A surface that mixes exposed hydrophobic side chains with flexible, positively charged arginines poses a chemical problem: a binder must cover the greasy parts while leaving the charges paired or in water. The helical site studied here, on a biliverdin-producing heme oxygenase from Alphaproteobacteria, was such a surface. All structures and outcomes below were computed, and none was tested experimentally.

Target sequence: MHDRIRQGTRAQHERVDAAYAGYDLSTRPDYIQFLQAHRKALWRLEPSWRPVDRAEFTDLAANLDADLDELSARPARPEAVACLDGLAVAYVMRGSRLGGAILRRRIGRGLPGRYMHLPMTLSWPEFTRQLDQVSLDDAIIADARAAFAAFLPTDDR

Starting binder, a helical miniprotein of 91 residues: SALELFIEFLWDLLEEYTEEVREADDEEEMERLSREARKEVLRAVENFIDFYGPSEKEEKKLREVVEAILDEVEEILAEALERARRRRRRR

A model of the two together, with the target as the first chain:
Amino acid sequence: MHDRIRQGTRAQHERVDAAYAGYDLSTRPDYIQFLQAHRKALWRLEPSWRPVDRAEFTDLAANLDADLDELSARPARPEAVACLDGLAVAYVMRGSRLGGAILRRRIGRGLPGRYMHLPMTLSWPEFTRQLDQVSLDDAIIADARAAFAAFLPTDDR
Amino acid sequence: SALELFIEFLWDLLEEYTEEVREADDEEEMERLSREARKEVLRAVENFIDFYGPSEKEEKKLREVVEAILDEVEEILAEALERARRRRRRR
């Protein structure tokens, strides 16, 4: 069962949630910082995207950049991290969409929501059924921890 | 907390459903909206539990909220259907 990856990444997941809890998405400055942190994570992890995920994650990145362009706040593209296990990265990328769905209603009126409202075609249960067919060893779980770390808004971890 | 934000999200879904049902043109649409709202709530709850792994205490609280939301979905549907039937029974 995919419980191992959830249990093995709990600390990193909670740290990411805590780091993002301080953003007031109803305000332009905080929403910009929120989007910039997500953009940094997406592009740092891009070398690790599975081929089957690439079209969907490219659409995510394009919609995120469109929002940041509208806000006049697109940062320089970050340096990528070392290549990680693609399934580990997919776990964190697809899990972030569940968190985004929870938060999107808090976006301030008049702020662009292309990224936060973009639906995924592969549902979470369909994805976790893929995870259930794979031996989730310690190396994959360590890579998932690194993928969560890429979502931290700061580099001091 | 993630649980508190998720509970707020669930009540927002109910609010959106309530507005849609009130604006629906006929009973068939009202019933379709009700089925979709229930499915959306239950799917969101399963996904939340699976990704966030709430404690037993948190899960119990979540189940109480879900029960209240699903009851309200049914009550709102019943009220909308009755209102629509009264409109059809004009003199």
């Amino acid at each position: 069962m995919h419980d191992r990856i959830r249990q093995g990444t709990r600390a990193q997941h909670e740290r990411v949630d805590a780091a993002y809890a301080g953003y007031d998405l109803s305000t332009r400055p905080d929403y910009i910082q929120f989007l910039q942190a997500h953009r940094k994570a997406l592009w740092r992890l891009e070398p690790s995207w599975r081929p089957v995920d690439r079209a969907e994650f490219t659409d995510l990145a394009a919609n995120l950049d469109a929002d940041l362009d509208e806000l006049s706040a697109r940062p320089a593209r970050p340096e990528a991290v070392a290549c990680l296990d693609g399934l580990a990265v997919a776990y964190v990328m697809r899990g972030s969409r569940l968190g985004g769905a929870i938060l999107r209603r808090r976006i301030g009126r008049g702020l662009p929501g292309r990224y936060m409202h973009l639906p995924m075609t592969l549902s979470w249960p369909e994805f976790t059924r893929q995870l259930d067919q794979v031996s989730l060893d310690d190396a994959i779980i360590a890579d998932a921890r690194a993928a969560f770390a890429a979502f931290l808004p700061t580099d001091d971890r | 907390s993630a649980l508190e934000l998720f509970i707020e999200f669930l009540w927002d879904l109910l609010e959106e459903y309530t507005e849609e049902v009130r604006e629906a043109d006929d009973e068939e649409e009202m019933e379709r909206l009700s089925r979709e709202a229930r499915k959306e709530v239950l799917r969101a709850v399963e996904n939340f539990i699976d990704f966030y792994g709430p404690s037993e205490k948190e899960e119990k609280k979540l189940r109480e909220v879900v029960e209240a939301i699903l009851d309200e979905v049914e009550e709102i549907l019943a009220e909308a259907l009755e209102r629509a039937r009264r409109r059809r029974r004009r003199r």

## Mutant 1: Gly53Ala

Relative to the starting design, alanine in place of the binder's Gly53 seemed in the prediction to disfavor complex formation strongly. Gly53, in the loop after helix 2, had made a backbone hydrogen bond to target Arg10. The mutant could not be placed reliably on the target. Glycine permits backbone angles that other residues resist, which may have mattered here.

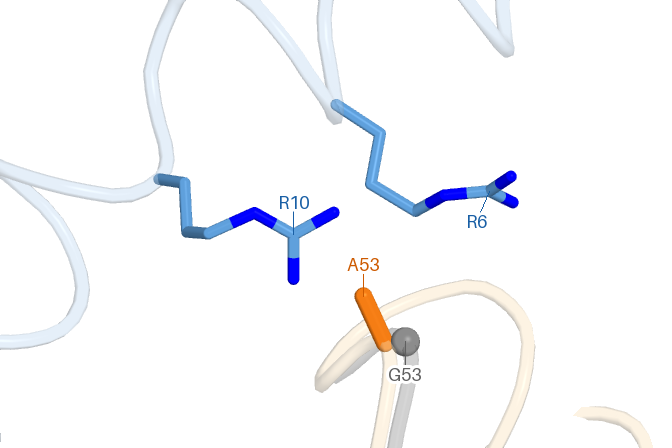
Alanine in place of Gly53 near target Arg6 and Arg10, with the old residue gray, the new one orange and target residues blue. These views use one predicted model apiece and draw its polar contacts as dashes; the text counts only contacts that most of the models share.

## Mutant 2: Phe9Asn

With asparagine in place of the binder's Phe9, predicted recognition of the target was poorer than in the starting design. The ring, on helix 1, had rested against target Ala101 and Ile102. Asparagine still touched Ile102 and hydrogen-bonded to its backbone and to target Arg106, but binder Asp12 lost contact with target Arg105. In this setting, the new bonds apparently did not repay the lost hydrophobic cover.

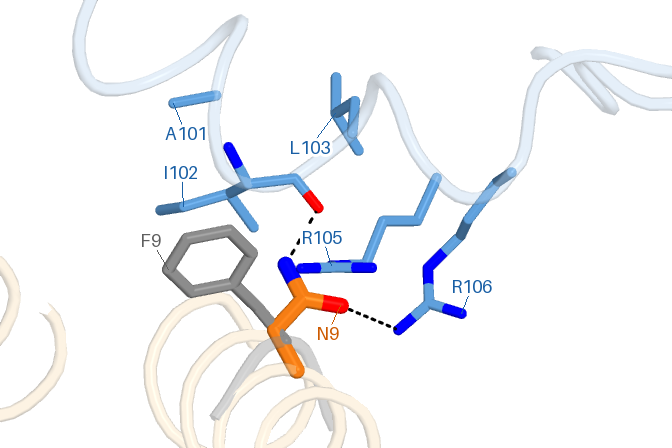
Asparagine in place of Phe9, with target Ala101, Ile102, Arg105 and Arg106.

## Mutant 3: Gly53Lys

Bearing lysine in place of Gly53, the binder was predicted to bind far less strongly than the starting design. Again no trustworthy arrangement emerged. Lysine brought positive charge toward target Arg10, glycine's former partner, but neutral alanine had also fared badly, so losing glycine was the likelier cause.

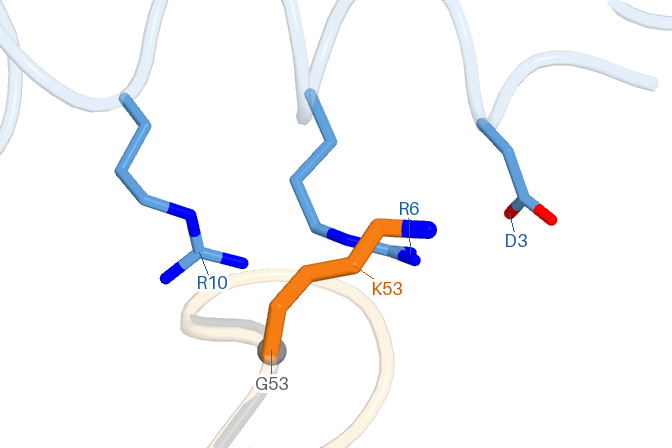
Lysine in place of Gly53, overlaid on the earlier design's pose, with target Asp3, Arg6 and Arg10.

## Mutant 4: Ala2Met and Asp50Ser

When methionine in place of Ala2 and serine in place of Asp50 were put into the binder, predicted affinity rose above that of the starting design. Ala2, on helix 1, had only grazed target Asp17, whereas methionine lay against both Asp17 and Ile102. On helix 2, serine kept aspartate's hydrogen bonds to target His2, Trp124 and Arg6. It gave up a salt bridge with Arg6 but removed a negative charge close to target Asp3.

Better packing, less repulsion or both could have been responsible. The pair was carried forward as the best design so far.

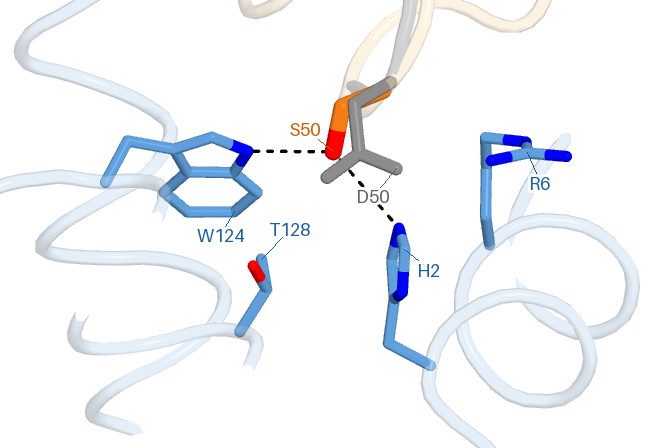
Serine in place of Asp50, with target His2, Arg6, Trp124 and Thr128.

## Mutant 5: Glu16Gln

With glutamine in place of the binder's Glu16, the modelled complex stayed about as stable as the best design so far. On helix 1, a salt bridge to target Arg105 became a hydrogen bond, suggesting that a neutral polar partner was enough. Glu16 was retained.

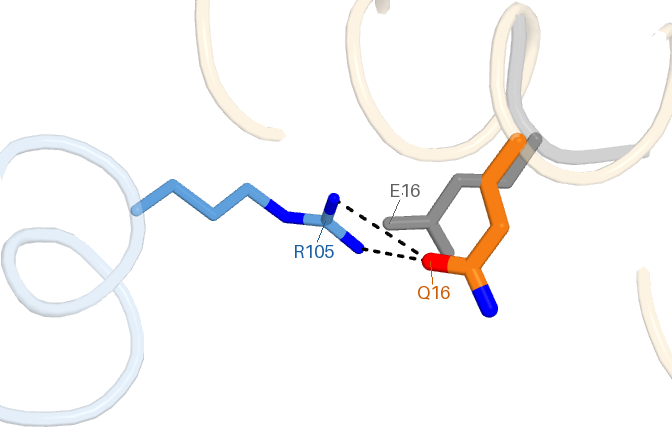
Glutamine in place of Glu16, beside target Arg105.

## Mutant 6: Ser50Asn and Tyr52Asn

For asparagine in place of both Ser50 and Tyr52 on binder helix 2, the predicted result was a large loss against the best design so far. Asn50 kept the backbone bond to target Arg6 but lacked serine's hydrogen bonds to target His2 and Trp124. Tyr52 had leaned on target His13, which the shorter Asn52 scarcely reached. Either change could have loosened this end of the helix.

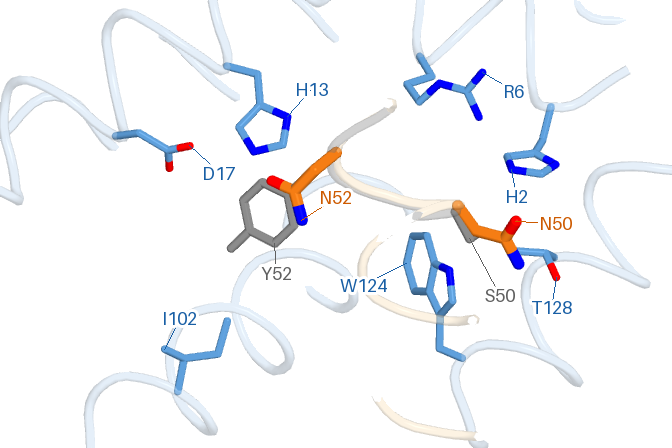
Asparagine in place of Ser50 and Tyr52, with target His2, Arg6, His13 and Trp124.

## Mutant 7: Phe6Ala and Glu20Asp

Relative to the best design so far, alanine in place of Phe6 with aspartate in place of Glu20, both on binder helix 1, was predicted to disfavor complex formation. Phenylalanine had covered target Ile102, which alanine only brushed. Neither residue at position 20 made lasting contact with the target. Lost packing was therefore plausible, although aspartate's poorer helix propensity could also have contributed.

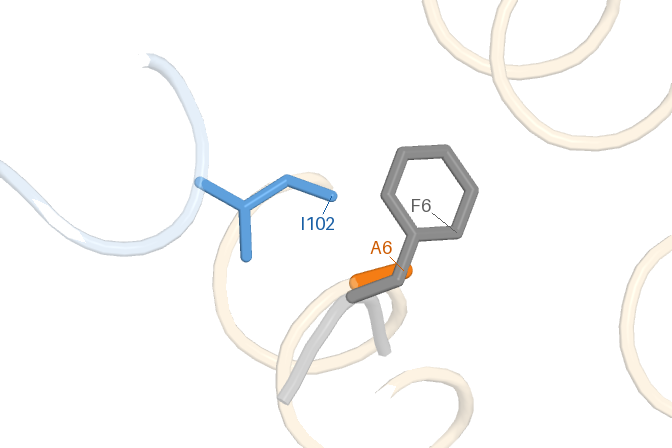
Alanine in place of Phe6, beside target Ile102.

## Mutant 8: Phe9Gln and Asn47Tyr

In the binder with glutamine in place of Phe9 and tyrosine in place of Asn47, predicted recognition was far poorer than in the best design so far. Glutamine preserved contact with target Ile102 and Arg105 and added hydrogen bonds to the backbone of Ala101 and Ile102. Tyrosine, on helix 2, still met target Leu98 and Trp124, reached Pro125 and bonded to the Trp124 backbone. These richer contacts did not explain the loss.

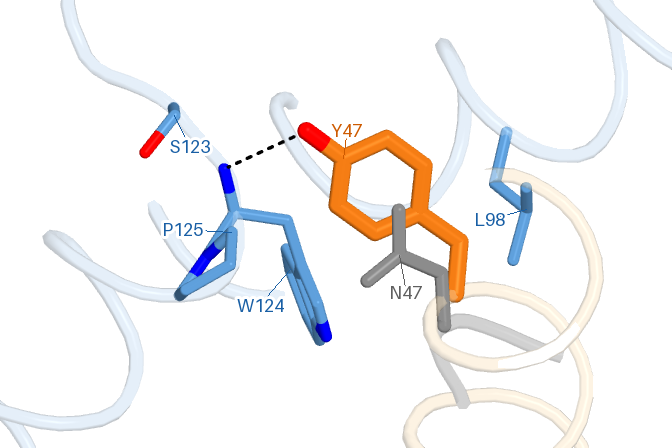
Tyrosine in place of Asn47, with target Leu98, Trp124 and Pro125.

## Mutant 9: Asp12Tyr

Bearing tyrosine in place of Asp12, the binder was expected to bind about as strongly as the best design so far. Both side chains lay against target Arg105 from helix 1, although binder Phe9 lost its contact with that arginine in the mutant. This position seemed tolerant of size and charge, and Asp12 stayed.

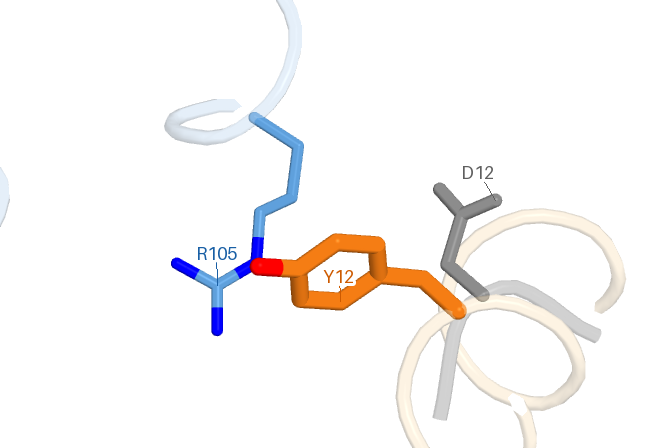
Tyrosine in place of Asp12, beside target Arg105.

## Mutant 10: Phe6Leu and Gly53Val

When leucine in place of Phe6 and valine in place of Gly53 went into the binder, predicted affinity fell below that of the best design so far. Leucine still covered target Ile102. Valine touched target Arg6, Gln7 and Arg10 but lacked glycine's backbone bond to Arg10. Nearby backbone bonds rearranged, while binder Asn47 left target Trp124 and binder Phe48 left Ile102.

A side chain at position 53 could thus be accommodated, but perhaps only by shifting helix 2. Leucine's share of the loss remained unknown.

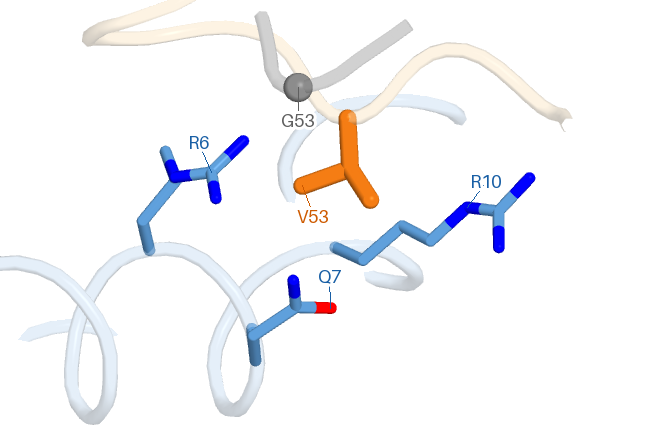
Valine in place of Gly53, with target Arg6, Gln7 and Arg10.

## Mutant 11: Phe9Asn with Met2 and Ser50 present

Owing to asparagine in place of the binder's Phe9, the modelled complex strengthened relative to the best design so far. The ring had lain against target Ile102 and Arg105. Asparagine kept the Arg105 contact and hydrogen-bonded to Arg106 and the Ile102 backbone. Binder Met2 now also reached target Gly99 and Leu103, and binder Leu5 gained a backbone bond to Arg106.

The same mutation had been unfavorable in the starting design, so its value depended on context. Perhaps removing the ring let helix 1 settle where methionine could supply the hydrophobic cover, although a role for Ser50 was not excluded. This mutant became the best design so far.

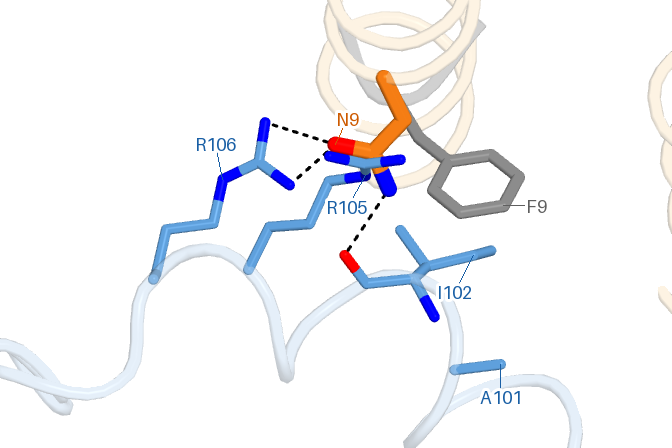
Asparagine in place of Phe9, with target Ala101, Ile102, Arg105 and Arg106.

## Mutant 12: Asn9Thr and Asn47Leu

For threonine in place of Asn9 with leucine in place of Asn47 in the binder, the prediction was a large loss against the best design so far. Threonine kept the bond to the target's Ile102 backbone but not the one to Arg106, and binder Met2 withdrew from target Gly99 and Leu103. Leucine, like tyrosine earlier, added target Pro125 to the Leu98 and Trp124 contacts. Position 47 may have been ill suited to greasier residues, but both replacements had come with a change at position 9.

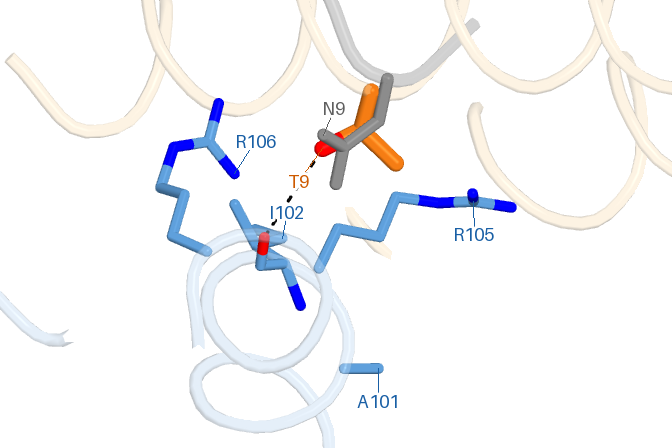
Threonine in place of Asn9, with target Ala101, Ile102, Arg105 and Arg106.

## Mutant 13: Leu5Ala and Val65Thr

Compared with the best design so far, alanine in place of the binder's Leu5 with threonine in place of its Val65 seemed computationally to disfavor complex formation. Leu5, on helix 1, had pressed against target Arg106 and bonded to it through the backbone, whereas alanine hardly touched it. Position 65, on helix 3, had no persistent target contact before or after, so any effect there was presumably indirect.

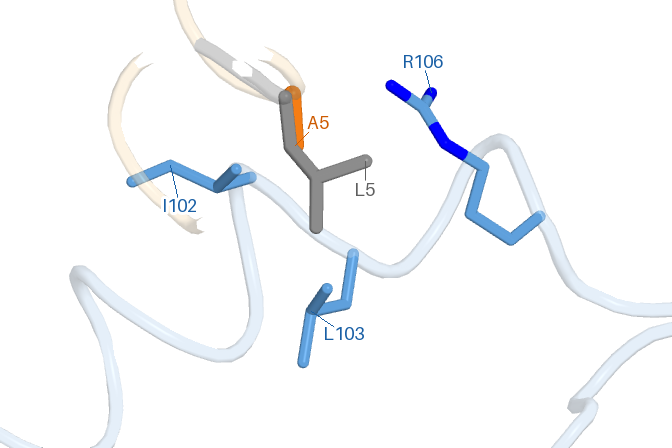
Alanine in place of Leu5, with target Ile102, Leu103 and Arg106.

## Mutant 14: Leu5Ala

With alanine in place of the binder's Leu5 as the only mutation, predicted recognition was poorer than in the best design so far. This change was therefore sufficient for a loss. Contact with target Arg106 again faded, and binder Asn9 lost its hydrogen bond to that residue. Leucine probably steadied the arginine by lying along its nonpolar stem.

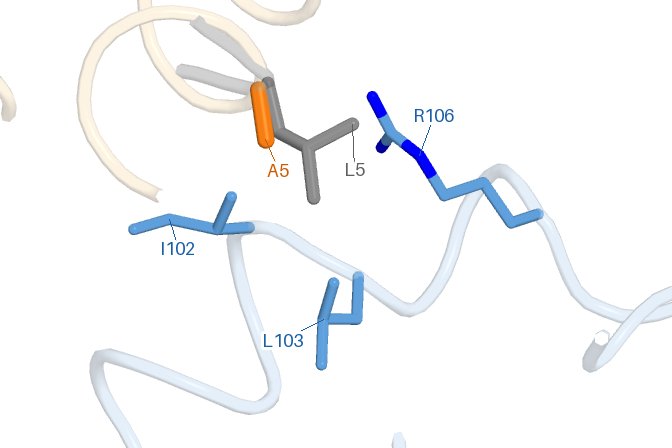
Alanine in place of Leu5 alone, with target Ile102, Leu103 and Arg106.

## Mutant 15: Leu5Pro and Tyr52Arg

Bearing proline in place of Leu5 and arginine in place of Tyr52, the binder was predicted to bind far less strongly than the best design so far. Proline barely reached target Arg106 and, lacking an amide hydrogen, may have distorted helix 1. Consistent with that, binder Met2 left target Gly99 and Leu103, and binder Asn9 lost its bond to the Ile102 backbone. Arg52 kept tyrosine's contacts with target Arg10 and His13 and formed a salt bridge with Asp17, but no longer covered Ile102. The two effects could not be separated.

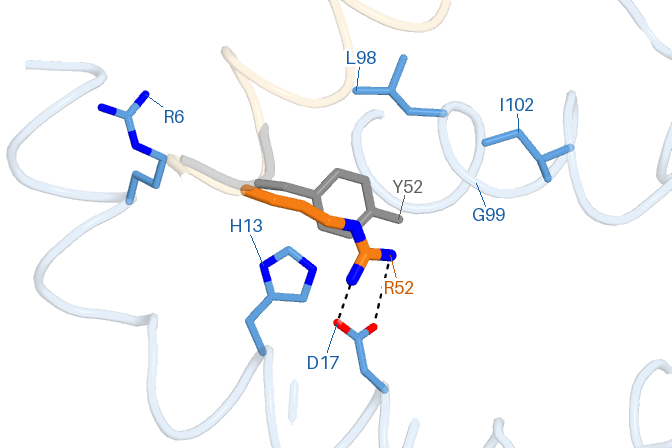
Arginine in place of Tyr52, with target His13, Asp17 and Ile102.

## The resulting design

The best design overall was mutant 11, with methionine in place of Ala2, asparagine in place of Phe9 and serine in place of Asp50. It was predicted to bind better than the starting design, with a confidently modelled interface.

Final sequence: SMLELFIENLWDLLEEYTEEVREADDEEEMERLSREARKEVLRAVENFISFYGPSEKEEKKLREVVEAILDEVEEILAEALERARRRRRRR

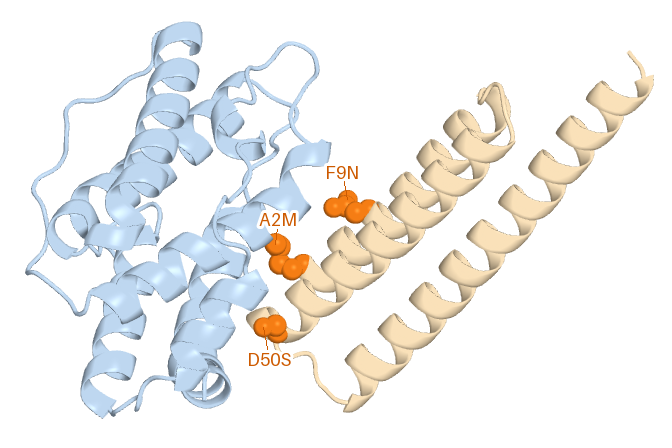
The whole final complex, with the target pale blue, the binder pale orange and the side chains that differ from the start as orange spheres.

On binder helix 1, the predictions favored hydrophobic cover for target Ile102 and its neighbors from Met2 and Phe6, and leucine at position 5 against target Arg106. Asparagine at position 9 was favored only once Met2 and Ser50 were present. Binder Glu8 paired with target Arg106 but was never varied, while positions 12 and 16, facing target Arg105, each tolerated a substitution.

On helix 2, the preferred design kept Asn47 against target Leu98 and Trp124, a small neutral hydrogen-bonding residue at position 50, and aromatic Tyr52 against target His13. Binder Phe48 met target Ile102, and binder Phe51 nestled among target His13, Tyr91, Gly95, Leu98, Trp124 and Phe148, though neither phenylalanine was tested.

The predictions argued against replacing the binder's Gly53 or trimming its Leu5 and, less certainly because those mutations came in pairs, against changing its Phe6, Asn47 or Tyr52. Extra contacts alone did not guarantee better predicted binding.